# Designing a minibinder for a Mycobacteroides dioxygenase

The target is a dioxygenase from Mycobacteroides.

Target sequence: MSNLWPPVAAAAPPGFPDLAGYTKVNLAEYAQQTIGQLFVFDTPDGLHCEITEPHYRPLQFACHGALPGVPEGVDHVLAATMPAEDFATTSKNPVVEFGAPYGATRELSGALLPPMHYITALNITCAVDGAGMTACRYRSDDGARQYGFVLSPSGSAIL

Starting binder sequence: MSRRERRKKRQKKEAEELAKKAEEILEKYKDSDLEGLIKALKEVSEIFDQVYEILKKNSGVLRAFSRVNHVEISLAQKIIKKL

Co-folded model of the target and the binder:
Amino acid sequence: MSNLWPPVAAAAPPGFPDLAGYTKVNLAEYAQQTIGQLFVFDTPDGLHCEITEPHYRPLQFACHGALPGVPEGVDHVLAATMPAEDFATTSKNPVVEFGAPYGATRELSGALLPPMHYITALNITCAVDGAGMTACRYRSDDGARQYGFVLSPSGSAIL
Amino acid sequence: MSRRERRKKRQKKEAEELAKKAEEILEKYKDSDLEGLIKALKEVSEIFDQVYEILKKNSGVLRAFSRVNHVEISLAQKIIKKL
Repeated sequence: MSNLWPPVAAAAPPGFPDLAGYTKVNLAEYAQQTIGQLFVFDTPDGLHCEITEPHYRPLQFACHGALPGVPEGVDHVLAATMPAEDFATTSKNPVVEFGAPYGATRELSGALLPPMHYITALNITCAVDGAGMTACRYRSDDGARQYGFVLSPSGSAIL
Repeated sequence: MSRRERRKKRQKKEAEELAKKAEEILEKYKDSDLEGLIKALKEVSEIFDQVYEILKKNSGVLRAFSRVNHVEISLAQKIIKKL
């Protein structure tokens, strides 16, 4: 796996956690009233995360803040499934990107996702532990398509 | 650089300029009354459609599209608060 996108010293980043021992939250507590579907949560270590599928727009999930295990200046990770009609660029579907800060319209803040809990919405599961890990993964109903990211102090990775 | 690479670079620059325009609209109207916020949302919706058409051809503009989406979300939430 050649995806150690952040050049973090030596340590291998973790994979998506085994959710045995985690508690699933009530999704309704995280829903935001707006156009389309939007679920927002904050992590124990202060990240702001979202899962969204506006109308005909791609399903997206992202975290923003002081991301662990990434270079300075990188404070956002975004994952998306591109539209089906994106035939000319399907080689880059799905997309997971780390980046610098967005412009002026950055922040959504939500209820806390407590340590050792997870949220599942729109086939995306995000889990947080008590040690600074935040992991989000899309998994299709048949399991054939999986992608996402893991953020941790020991290093961050694209799944 | 190939024709495809030049096209993709141009599309990314165009999408980034559109995203900046959407963010400027939010900044201009963020404290407006309901009528101003609705006007802003209509302007941003037109930008959203333009960036989405680029996104269908170029996944490299996803970040710009996400910026426009966040502007639209913010305006919609501000409108909902005034209802």

All structures and binding outcomes here are predicted by computation, and none has been measured in a laboratory.

## The contact faces of helices 2 and 3

With L55R and S66P, does the binder become less sticky toward the target? Yes, far less sticky, by prediction. In the starting design, L55 in helix 2 rests on the target's M82, and S66 in helix 3 on the target's Y102. The variant cannot be placed reliably, so its contacts are unknown. Arginine brings charge to a greasy contact and proline disrupts helices, so either could be responsible. The starting design remains the incumbent, the best so far, on which each new variant is built.

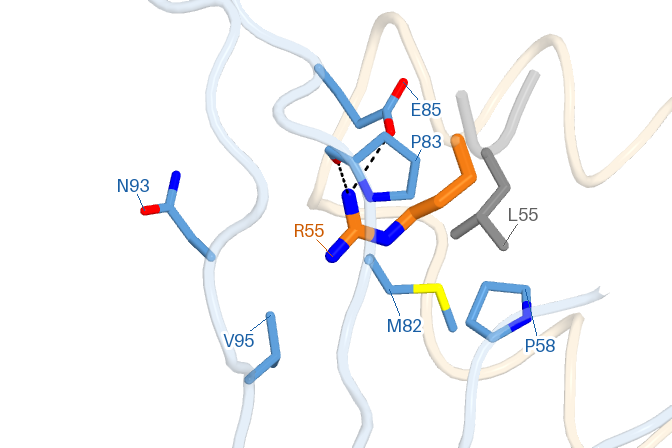
L55R near the target's P58, M82 and V95, with the old side chain gray, the new one orange and target residues blue. Here and below, any dashes link polar atoms that lie close in one sampled model; some don't hold up in repeat predictions, and the text doesn't count them.

Would V71L be considered an affinity-maturing edit? No, predicted affinity stays about flat. V71 in helix 3 sits against the target's T105, whereas leucine only grazes the target's A104. This contact seems to matter little, and valine stays.

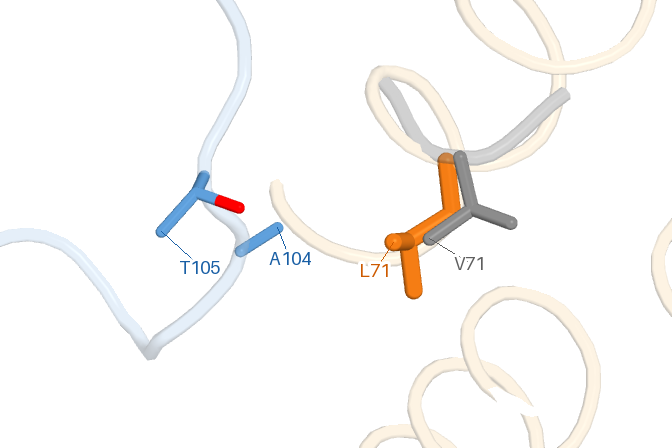
V71L beside the target's A104 and T105.

Does the F48Y variant bind more tightly than the incumbent? Yes, it is predicted to. In helix 2, phenylalanine leans on the target's R57, while tyrosine lies against the target's P54 and H55. Binder Y52 gains a hydrogen bond to the target's D86, and binder S66 one to the target's Q60, though binder R63 loses its bond to the backbone of target P101. A ring with a polar tip may suit this partly polar loop and help seat the neighbours. F48Y is carried forward.

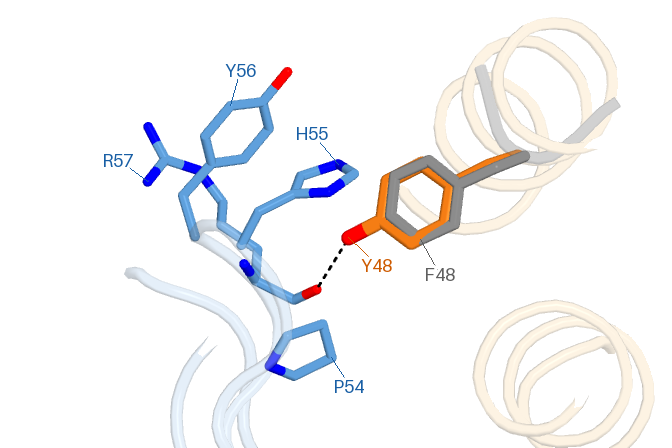
F48Y with the target's P54, H55, Y56 and R57.

## Polar positions and the patch at target I35

If you tried K57R with R67I, what would you anticipate for binding? A predicted decline. Binder position 57 in helix 2 goes from no stable contact to brushing the target's D86. In helix 3, R67 lies on the target's Y102, and isoleucine gives that up. A short, branched side chain probably cannot follow the ring as arginine does, though the edits are not tested separately. A new salt bridge from binder D49 to the target's R57 does not compensate, and both edits are dropped.

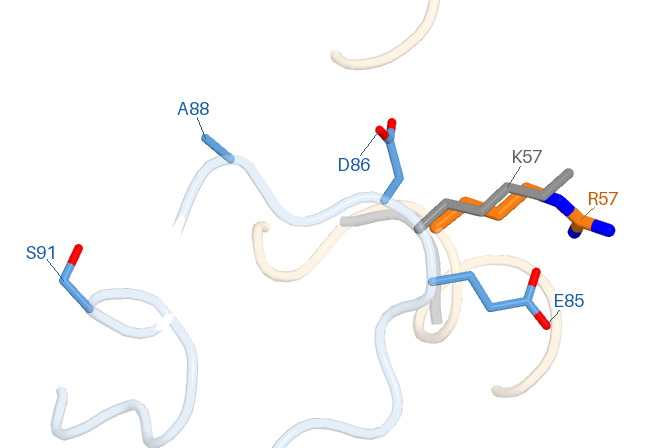
K57R near the target's E85, D86, A88 and S91.

Is this binder improved by E72Q and Q77R, both in helix 3? It appears not; predicted binding hardly changes. E72 touches the target's I35 and hydrogen-bonds to the target's H55, while glutamine keeps only a faint touch on I35. Arginine at binder position 77 retains the contact with the target's T34 and adds a hydrogen bond to the target's Q32. Gains and losses may cancel, and the incumbent stands.

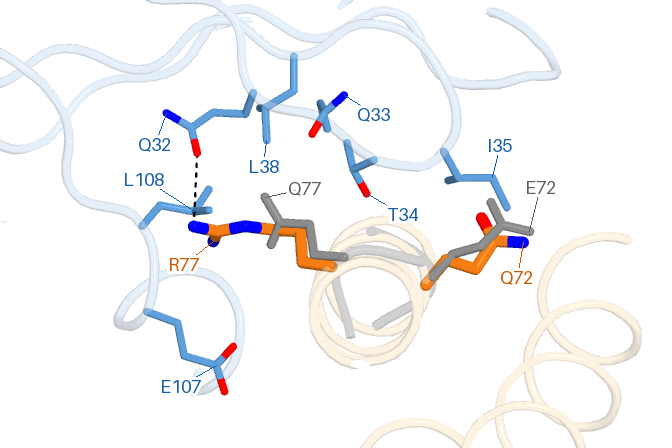
Q77R and E72Q near the target's Q32, T34 and I35.

Do R67L and A76K make the binder less sticky? Yes, much less in the prediction, which finds no dependable docked arrangement. In the incumbent's helix 3, R67 covers the target's Y102 and little A76 fits against the target's T34 and I35. Lysine may be too large for that spot, and leucine may lose the tyrosine contact, but the blame cannot be divided. Neither is kept.

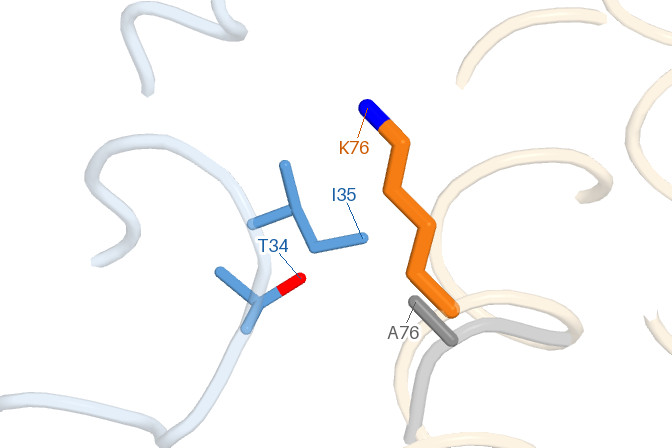
A76K beside the target's T34 and I35.

Would D49M count as maturing affinity? No, it erodes predicted affinity. D49 in helix 2 only skims the target's Y56, and methionine makes no lasting contact. So small a contact change does not explain the decline. Aspartate stays.

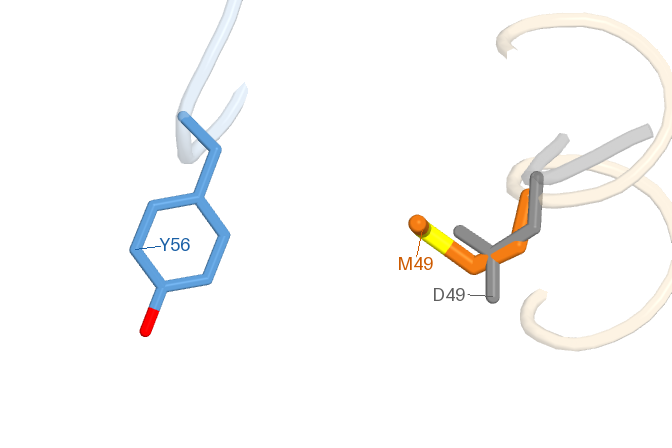
D49M near the target's Y56.

## Helix 3 and the loop from target Y102 to L108

Does the variant with K8R and S74F bind more tightly than the incumbent? Yes, the modelled binding is tighter. S74 in helix 3 has no steady partner, whereas phenylalanine spreads over the target's T105, R106 and L108. In helix 1, arginine at position 8 just reaches the target's T90, and binder K56 gains a backbone hydrogen bond to the target's S91. Filling unused surface with a broad ring is the likelier cause, although it is not isolated. Both edits enter the incumbent.

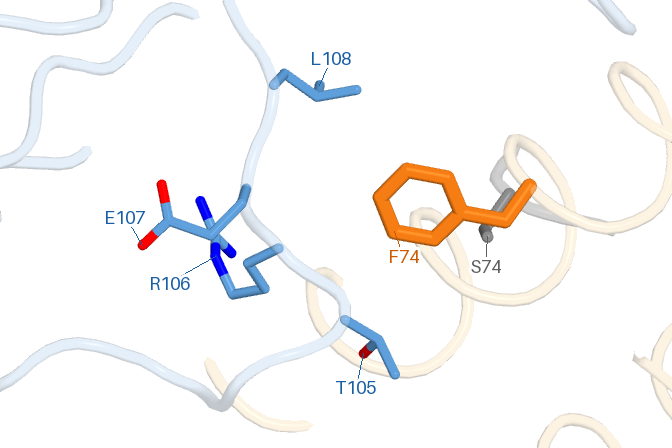
S74F against the target's T105, R106, E107 and L108.

What would you anticipate from E72K with F74Q? A decline in computed binding. At binder position 72, lysine trades the hydrogen bond to the target's H55 for contact with the target's I35. At 74, glutamine replaces the ring's packing with a hydrogen bond to the backbone of target T105. That bond may be poor payment for the lost nonpolar surface, and binder K56 and K57 also lose backbone hydrogen bonds to the target. The edits are discarded.

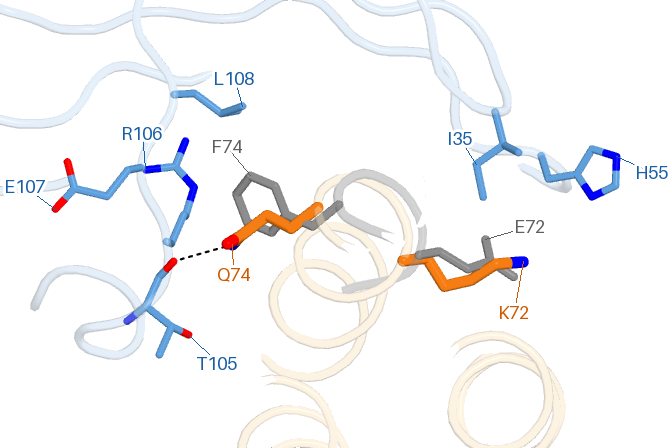
F74Q and E72K with the target's I35, H55 and T105 to L108.

Is the binder improved by R63M and I73R in helix 3? It appears not; predicted binding worsens greatly. R63 touches the target's G99 and hydrogen-bonds to the backbone of target A100, while methionine turns to the target's L78 and E97. Arginine at binder position 73 keeps isoleucine's contacts with the target's T34 and L38, and adds the target's L108 and a salt bridge to the target's E50. Burying a charge among leucines may cost more than the bridge returns, and binder Y48 and Y52 lose contacts too. Either edit could contribute, and neither survives.

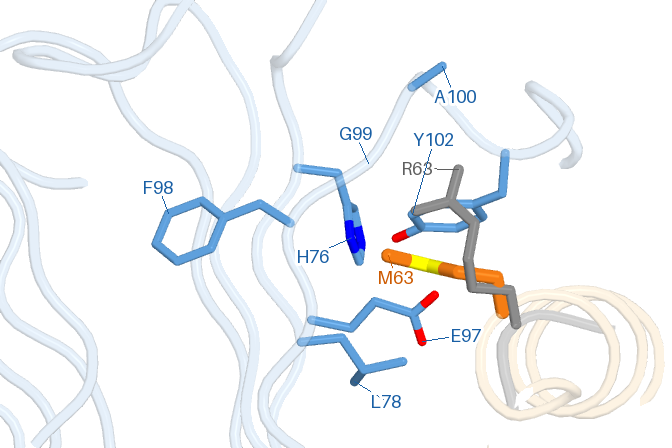
R63M among the target's L78, E97, G99, A100 and Y102.

With N58G and F74L, is the binder less sticky? Yes, it is expected to be. N58, in the loop joining helices 2 and 3, makes a backbone hydrogen bond to the target's S91, which disappears with flexible glycine. Leucine at binder position 74 reaches the target's T105 but no longer R106 or L108. Together with the glutamine variant, this suggests that the ring's breadth matters, though each comes with another edit. The incumbent is unchanged.

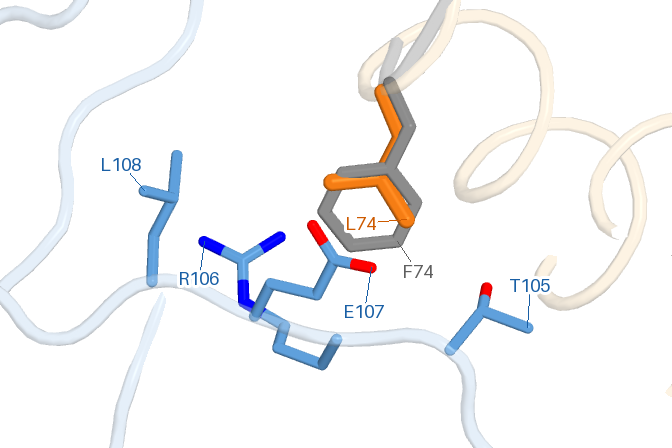
F74L beside the target's T105, R106 and L108.

## The binder's connecting loop and its flanking helices

Would A64F with F65M be considered affinity-maturing? Yes, predicted affinity rises by a large margin. Position 64 in helix 3 has no stable target contact with either side chain. Next door, F65 presses on the target's P58 and Q60, while methionine only brushes P58. These contacts do not explain the gain. Perhaps the helices settle differently, since binder Y52 now lies against the target's R57 and D86, and binder L26 against the target's R106. Both edits are carried forward, with no way to credit either alone.

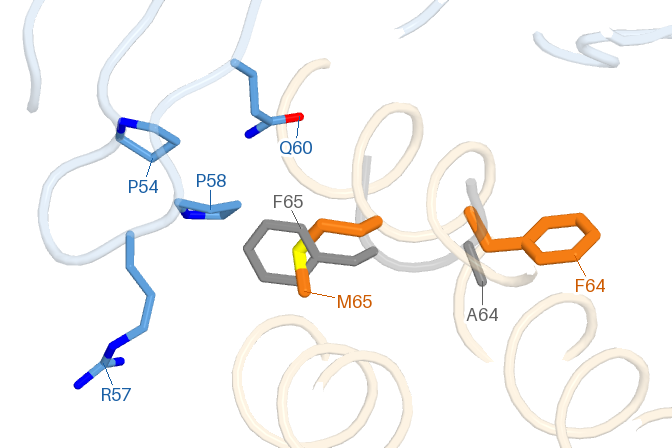
F65M and A64F near the target's P54, R57, P58 and Q60.

Does the variant with S59D and N69D bind more tightly than the incumbent? No, predicted binding is far weaker. S59 in the connecting loop makes a backbone hydrogen bond to the target's S91 and nestles against the target's K92 and V95, whereas aspartate merely touches S91. In helix 3, aspartate at 69 stays on the target's P54 and adds a hydrogen bond to the target's Q60. The whole binder shifts, and its E27 loses a salt bridge to the target's R106. These close-fitting sites may tolerate negative charge poorly, and both edits are dropped.

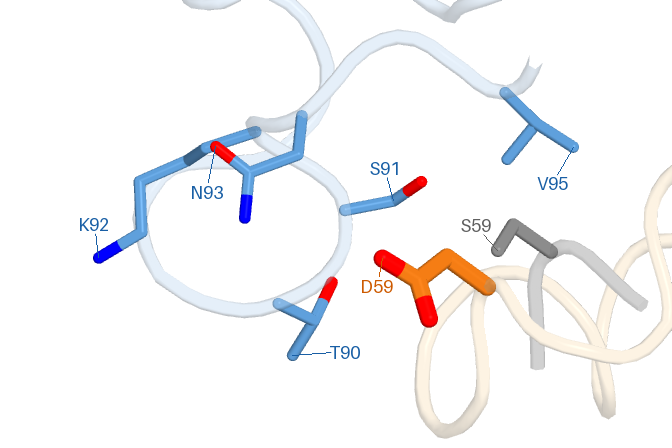
S59D near the target's S91, K92 and V95.

If you tried R63K, what would you anticipate? Predicted binding declines. Both side chains contact the target's Y102, and lysine even adds a hydrogen bond to the backbone of target P101. However, binder R67 and H70 lose hydrogen bonds to that tyrosine. Charge alone seems insufficient, and arginine's flat, branched tip may position helix 3 better. Arginine stays.

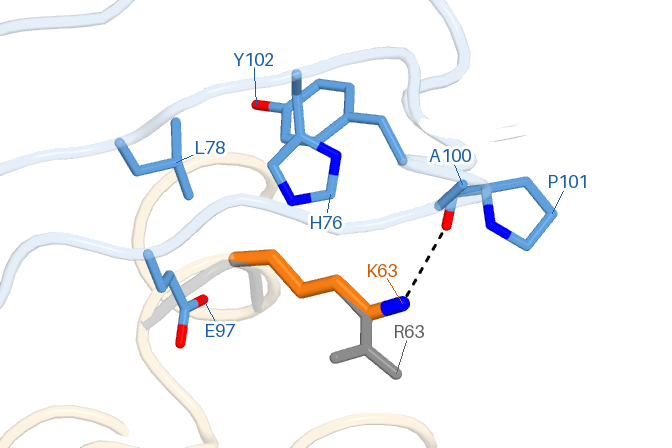
R63K with the target's E97, A100, P101 and Y102.

Is this binder improved by Y52Q? It appears not; modelled binding is much worse. Y52 in helix 2 lies among the target's R57, P58, M82 and D86, hydrogen-bonding to D86. Glutamine only grazes P58 and M82, and new polar contacts elsewhere on helix 2 do not make up the loss. This single edit suggests that the site needs a large ring with a polar tip. Tyrosine is retained.

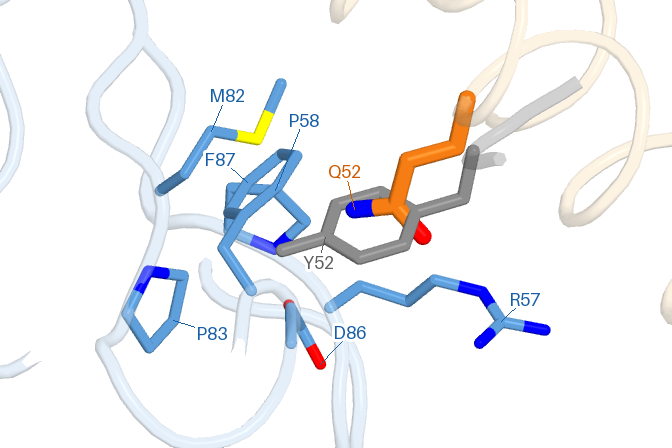
Y52Q among the target's R57, P58, M82 and D86.

## What this target wants

The best design carries K8R, F48Y, A64F, F65M and S74F, and is predicted to bind far better than the starting design.

Final binder sequence: MSRRERRRKRQKKEAEELAKKAEEILEKYKDSDLEGLIKALKEVSEIYDQVYEILKKNSGVLRFMSRVNHVEIFLAQKIIKKL

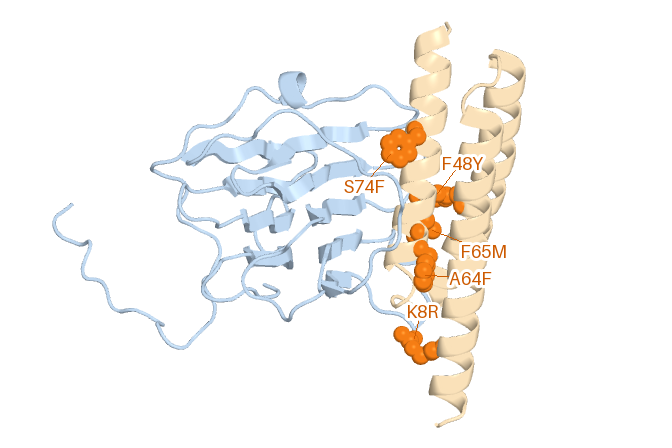
The final complex, with the target pale blue, the binder pale orange and side chains that differ from the start as orange spheres.

The predictions favor tyrosines on helix 2: binder Y48 at the target's P54, and binder Y52 between the target's P58, M82 and D86. On helix 3, they favor arginine at 63, beside the target's Y102. Single edits support each of these choices.

Paired edits give less certain support for a broad ring at binder position 74 against the target's R106 and L108, arginine at 67 along the target's Y102, and F64 together with M65. They also favor keeping binder L55 and I73 nonpolar, and S59, S66 and A76 small.

The predictions argue against proline within helix 3, charge in snug or greasy sites, and replacing binder D49 with methionine. Above all, they discourage trading broad aromatic packing at binder positions 52 and 74 for a smaller side chain, even when new hydrogen bonds appear.